# Side-chain choices in a nanobody against a DUF3284 protein

How can one binder cover greasy side chains while also satisfying the charged and polar groups beside them? That is the problem posed by this site on a DUF3284 domain-containing protein from Schleiferilactobacillus. Nothing here is measured: every structure and every effect on binding is a computed prediction.

Target sequence: MEIKETLNVPVKYLWHNILKSVLYDARKETGKPLTETQLTGLKYTKTFSNHQQATLQILTVEPEQEYAYTTTTARNAYTVRYVLTPAGDGKTTVVYTEKIDSKGGLQKANDFITSILLGWQRKRGFKKMLKQMEETYQQA

Starting nanobody: QLQLVESGGGLVQAGGSMRLSCAASRNLFFYYMGWHRQAPGKQRELVAKIEFGIINYADSVKGRFTISRDNTKNTVYLQMNSLKVEDTAVYYCAAINLFTLSSYWGQGTQVTVSS

A model of the two together, with the target as the first chain:
Amino acid sequence: MEIKETLNVPVKYLWHNILKSVLYDARKETGKPLTETQLTGLKYTKTFSNHQQATLQILTVEPEQEYAYTTTTARNAYTVRYVLTPAGDGKTTVVYTEKIDSKGGLQKANDFITSILLGWQRKRGFKKMLKQMEETYQQA
Amino acid sequence: QLQLVESGGGLVQAGGSMRLSCAASRNLFFYYMGWHRQAPGKQRELVAKIEFGIINYADSVKGRFTISRDNTKNTVYLQMNSLKVEDTAVYYCAAINLFTLSSYWGQGTQVTVSS
């Protein structure tokens, strides 16, 4: 799945929210006082909402440009990527991509991400979230 | 850091209503939110969730329970109507960060439905 959206917010604002979430997660799960420069290549185990444990590896943390990670279980590999590009006039283009590789096909992949709807509804909901982030920025 | 505190649980008679609240220590814009429950001797199960602006319910609670969120109060609610004895459980609030998919849980609130 790929989602491309141009938002009326600066790239620094989007990056700050992504980085803050990534650092919080990494610090919580490892118990270490990690900094931004220690994130690329970092590998740790975490527990997801379905009580499933998975190995997370951070692939890319490029300031204001790209964040990517892979989550791996015995049955699934789930890769997420955010690419940020300034679009002029204080705007940012976000390209969100996700790839699911599953041994058990779509049904087993859904057990890992059962709370996430596939297809156009998921795409619409994600776009709505990005627009709400834009509105929050502009009201501040 | 994100902290979730459930409230509103207690004892209620079958057929009654109850509203659970989940107060978050910070803004929920970047989080999927849901309610789970765990009955004695059973596994924790999903009750209701809000993801990508789309709401889903477990089949056992459809038409009786309503999830909602108030972003101005950083709070998620579960309105429970027409309660049954089998709804007796500890109810947990859960948040999933949109960017990392990491999950965060409250301590839970007991709901007991008496006949």

Numbering runs sequentially along each chain, without an antibody scheme. Each step makes one or two swaps in the baseline, the best binder so far, and is compared with it.

## 1. L101Q+S102D

In the binder's CDR3, L101 rests against target Y78, and S102 hydrogen-bonds to target D25 and K46. Should we expect L101Q+S102D to leave binding intact, or change it?

The prediction is a change for the worse. No reliable pose emerges, so contacts cannot explain it, though an acid beside target D25 is a plausible liability.

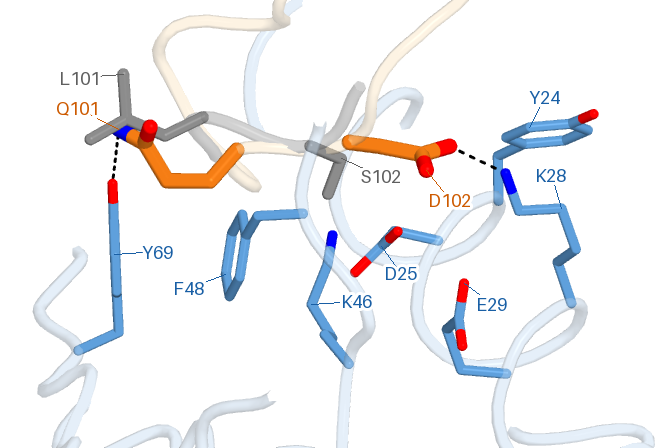
L101Q+S102D, with old side chains gray, new ones orange, and target residues including D25, K46 and Y69 blue. Here and below, any dashes link polar atoms that lie close in one sampled model; the description keeps to bonds found in a majority of the models.

## 2. F52Y+S102N

F52 in CDR2 touches target G125 and F126, while S102 bonds to target D25 and K46. Should F52Y+S102N bind worse than the baseline?

No, it is predicted to bind better, and both swaps carry forward. Y52 meets target M129, and N102 hydrogen-bonds to target D25 and Y44 while lying against K46. The longer amide may suit this polar cluster, but the step cannot separate the swaps.

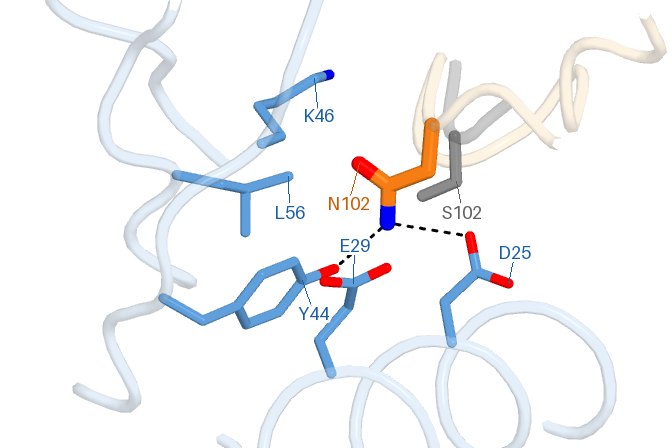
S102N beside target D25, Y44 and K46.

## 3. Y52V

Binder Y52 leans on target M129. We need a binder at least as good as the baseline, so does Y52V clear that bar?

No, its predicted binding falls short. Valine reaches target G125, K128 and M129, but probably covers this helix less well than a ring.

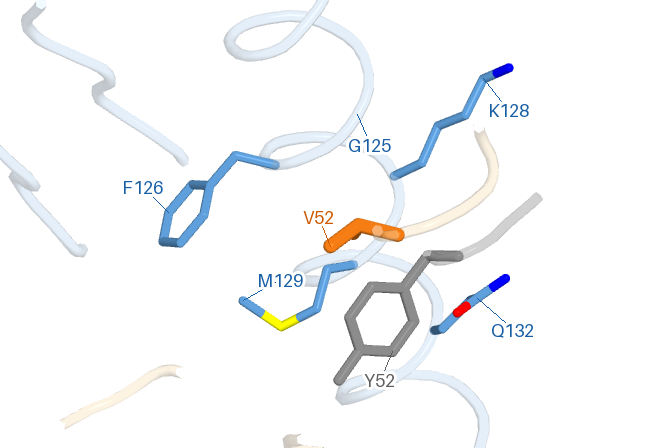
Y52V near target G125, K128 and M129.

## 4. Y31S

Y31 in CDR1 only grazes target Y24. Does binding get worse or better with Y31S?

Far better, by prediction, and this becomes the baseline. S31 merely brushes target M129, but the pose shifts: binder N27 and L28 gain contact with target K20, and binder F29 with target N17. The bulky tyrosine may have obstructed this seating.

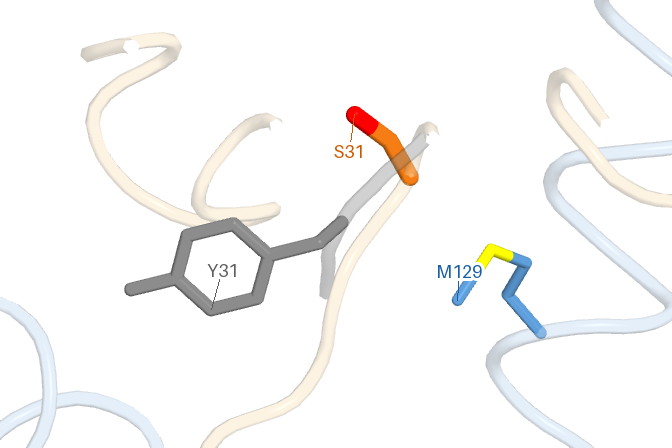
Y31S near target M129, with the old binder laid onto the new pose.

## 5. N56T+F99L

N56 in CDR2 skims target L117. F99 in CDR3 nestles among target N17, I18, S21, Y82 and M133. Will N56T+F99L preserve binding or alter it?

It alters predicted binding for the worse. The binder shifts, T56 has no stable partner, and L99 keeps target I18 and Y82 but loses N17, S21 and M133. Leucine may underfill the pocket, though either swap could contribute.

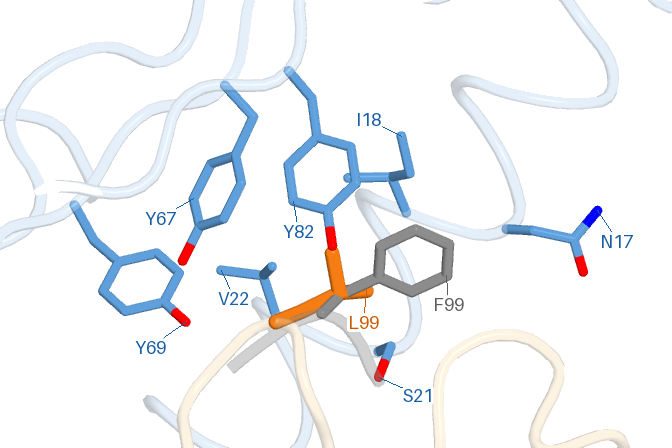
F99L among target I18, V22, Y67 and Y82.

## 6. N102S

Binder N102 hydrogen-bonds to target D25, Y44 and K46. Should N102S bind less well than the baseline?

Yes, it is expected to bind worse. Serine keeps the bonds to target D25 and K46 but misses Y44, suggesting that asparagine's extra reach matters.

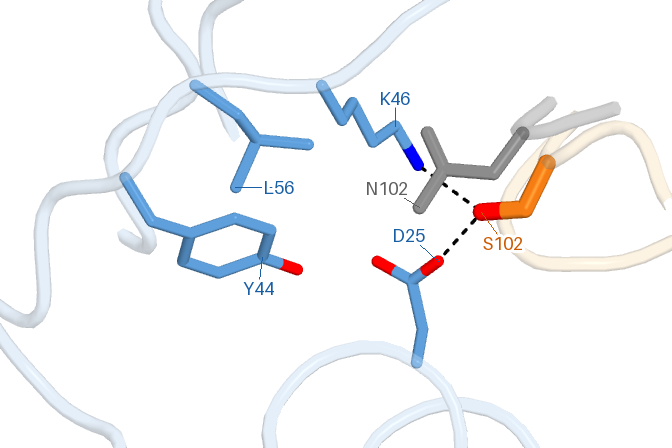
N102S with target D25, Y44 and K46.

## 7. N102D

N102D puts an acid in place of the amide that bonds to target D25, Y44 and K46. Does it at least match the baseline?

No, it falls far short in the prediction. D102 forms a salt bridge with target K46 but loses the Y44 bond and sits close to D25. Repulsion between the acids probably outweighs the new ion pair.

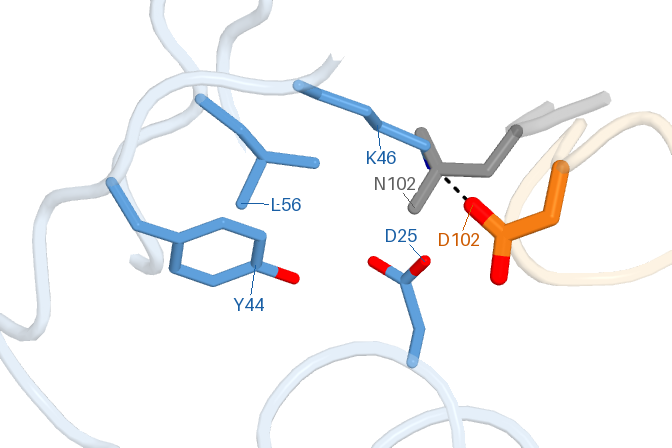
N102D with target D25, Y44 and K46.

## 8. F99V+S103R

In CDR3, F99 occupies the pocket around target I18, Y82 and M133, and S103 hydrogen-bonds to target D111. Is F99V+S103R better or worse for binding?

Far worse, as computed. V99 touches target I18, S21 and Y67 but no longer Y82 or M133, while R103 gives up target D111 and hardly reaches S49. Either loss could be responsible.

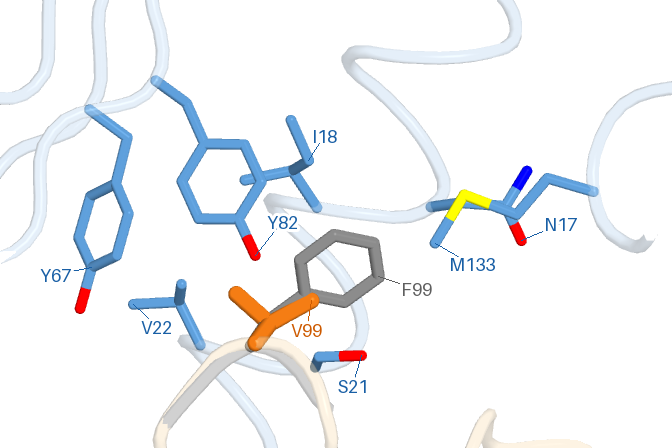
F99V among target I18, S21, Y67 and Y82.

## 9. L28I

L28 in CDR1 lies along target K20, S21 and Y24. Should L28I leave binding as it is, or change it?

Predicted binding changes greatly for the worse. I28 only grazes target S21, the pose moves, and binder N27 loses its backbone bond to target K20. Branching next to the backbone may fit poorly against this helix.

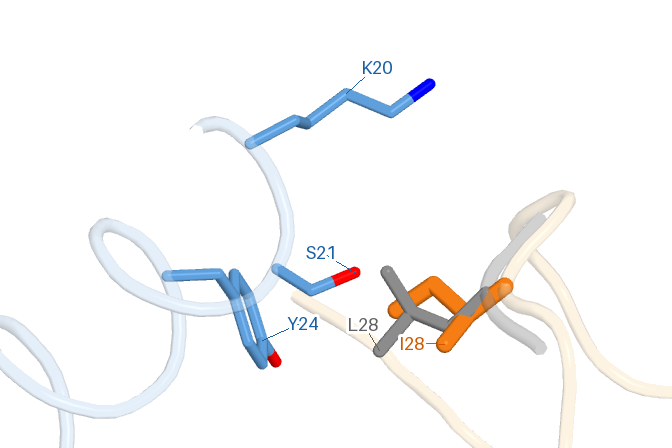
L28I against target K20, S21 and Y24.

## 10. K49T+Y104I

K49 in CDR2 brushes target S115. Y104 in CDR3 touches target Y24 and hydrogen-bonds to D25. Should K49T+Y104I bind worse than the baseline?

Yes, far worse, according to the prediction. In a shifted pose, T49 has no consistent contact, and I104 keeps target Y24 but cannot bond to D25. The missing hydroxyl may matter, although its effect is not isolated.

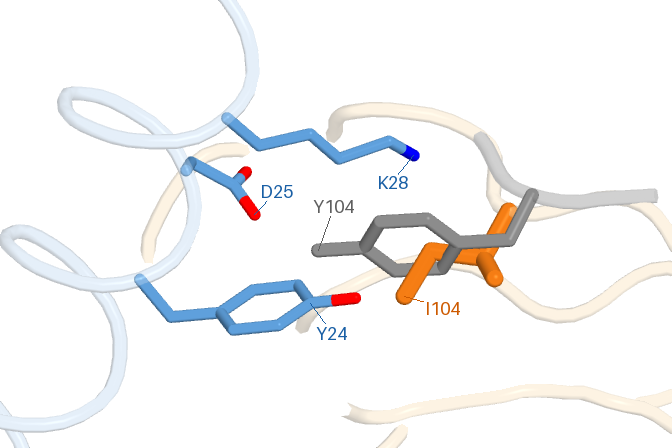
Y104I near target Y24, D25 and K28.

## 11. S31P+L101G

Binder S31 lightly touches target M129, and binder L101 contacts target Y78. Does S31P+L101G measure up to the baseline?

No, its modelled binding is weaker. P31 keeps the same faint contact, while G101 loses target Y78 and only skims K46, Y69 and N110. Lost leucine packing is a plausible cause, but both swaps also alter backbone flexibility.

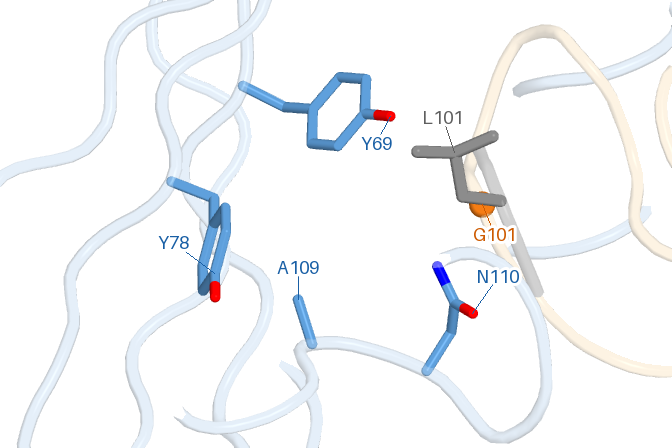
L101G near target Y69, Y78 and N110.

## 12. A95I+F99V

A95 in CDR3 has no regular partner, whereas binder F99 reaches target N17, I18, S21, Y82 and M133. Which way does A95I+F99V move binding?

Toward much weaker predicted binding. I95 just reaches target F112, and V99 loses target N17 and M133. An underfilled pocket would fit all the swaps at 99, though none is made alone.

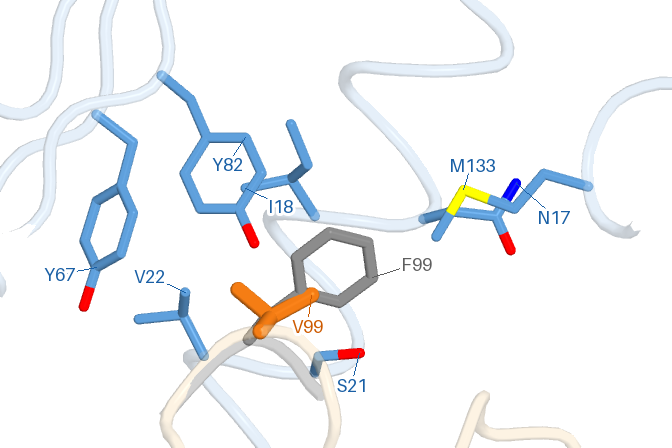
F99V among target I18, S21, Y82 and M133.

## 13. S31D+Y52D

Binder S31 skims target M129, and binder Y52 covers target G125, F126 and M129. Does binding come through S31D+Y52D unchanged?

No, it is predicted to be far worse. There is no trustworthy pose to read, but placing acids against a largely nonpolar patch would probably be costly.

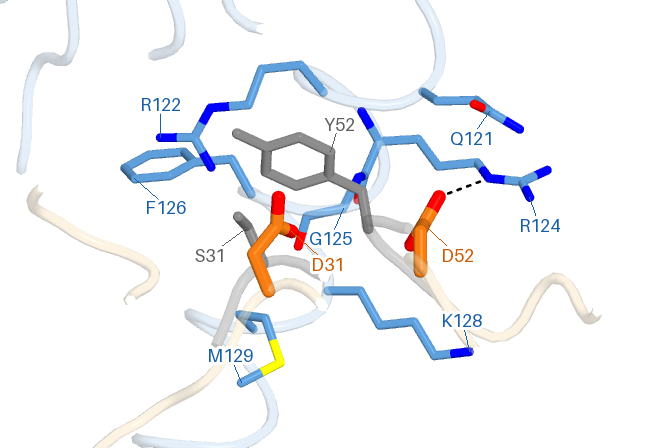
S31D+Y52D near target G125, F126 and M129.

## 14. N97H

N97 in CDR3 hydrogen-bonds to target D25 and the backbone of target S21. Should N97H bind worse than the baseline?

Yes, it is expected to bind far worse. H97 bonds to target N17 instead, and binder L2 and N27 lose their backbone bonds to target Y24 and K20. The ring may be too bulky for this spot.

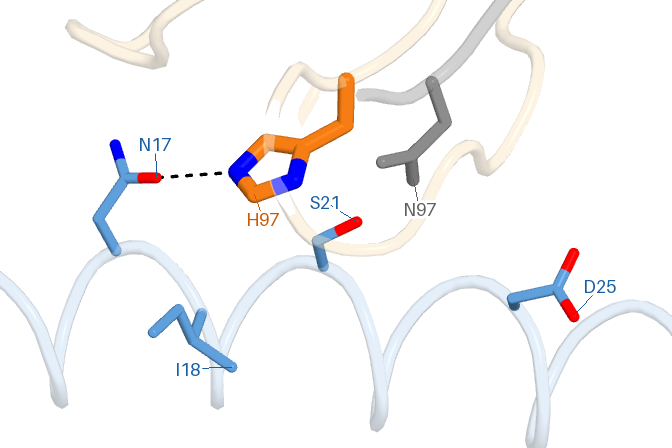
N97H beside target N17, S21 and D25.

## 15. L101Y

Binder L101 sits against target Y78. Is L101Y at least as good as the baseline?

No, it falls short in predicted binding. Tyrosine still meets target Y78, while binder N97 loses its bond to the backbone of target S21. The contacts offer no clear explanation.

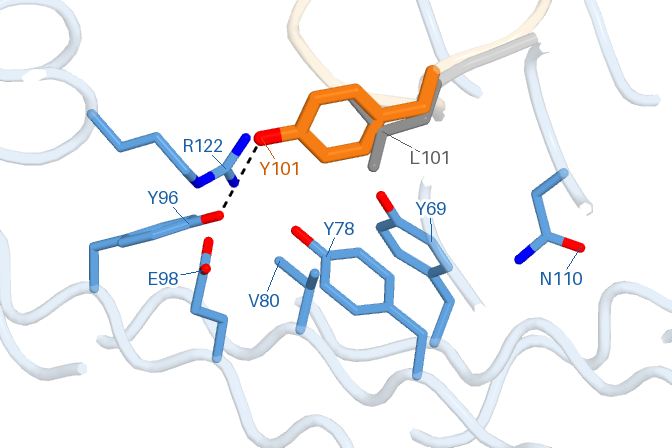
L101Y near target Y69, Y78 and N110.

## 16. L28F

Binder L28 contacts target K20, S21 and Y24. Does binding get worse or better with L28F?

Better, the prediction says, and the swap joins the baseline. F28 lies against target K20 and Y24, and binder F29 gains target T136, although binder N97 loses its bond to target D25. A flat ring may cover this helix face better.

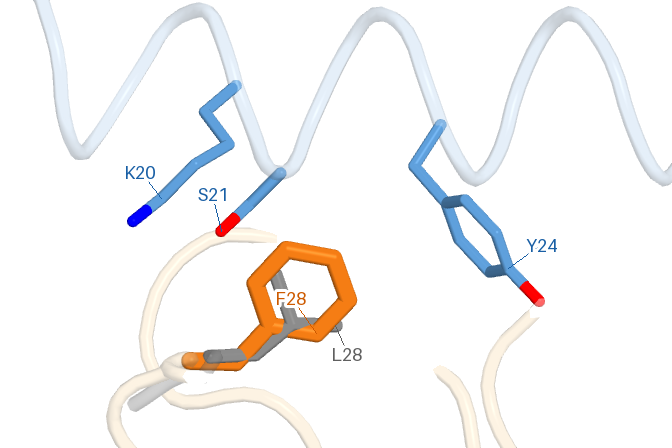
L28F against target K20, S21 and Y24.

## 17. Y52R+N102R

Binder Y52 touches target L117, G125, F126 and M129, and binder N102 bonds to target D25, Y44 and K46. Should Y52R+N102R leave binding intact, or change it?

It changes predicted binding for the worse. The pose shifts, and R102 forms salt bridges with target D25 and E29 but loses Y44 and K46. R52 keeps target M129 and reaches W120 and the I116 backbone. These new contacts apparently do not repay those lost.

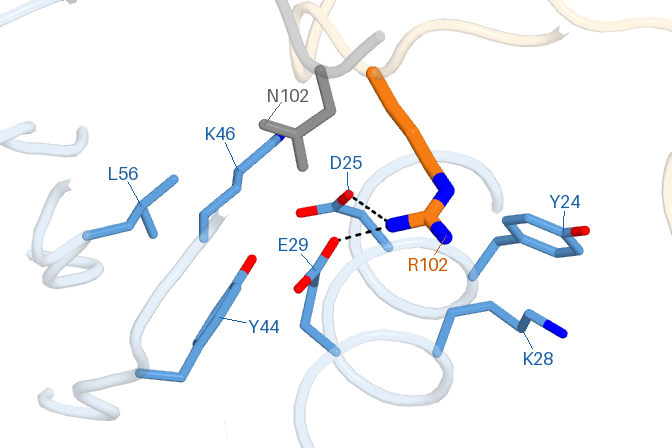
N102R among target D25, E29, Y44 and K46.

## What this target wants

The best design carries L28F+Y31S+F52Y+S102N and is predicted to bind far better than the start.

Final sequence: QLQLVESGGGLVQAGGSMRLSCAASRNFFFSYMGWHRQAPGKQRELVAKIEYGIINYADSVKGRFTISRDNTKNTVYLQMNSLKVEDTAVYYCAAINLFTLNSYWGQGTQVTVSS

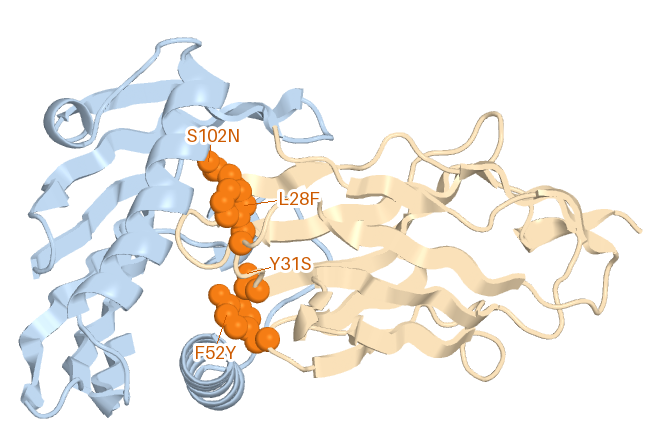
The final complex, with the target pale blue, the binder pale orange and side chains that differ from the start as orange spheres.

The predictions favor a CDR3 that combines nonpolar packing with neutral hydrogen bonders. Binder F99 fills the pocket by target I18 and Y82, binder L101 meets target Y78, and asparagines at 97 and 102 engage target S21 and the D25, Y44 and K46 cluster. Binder S103 and Y104 bond to target D111 and D25, though their support, like that for F99, comes from paired swaps.

Outside CDR3, the predictions favor aromatic rings at binder positions 28 and 52 and a small serine at 31. They disfavor an acid at 102, isoleucine at 28, valine at 52, and bulky rings at 31, 97 and 101.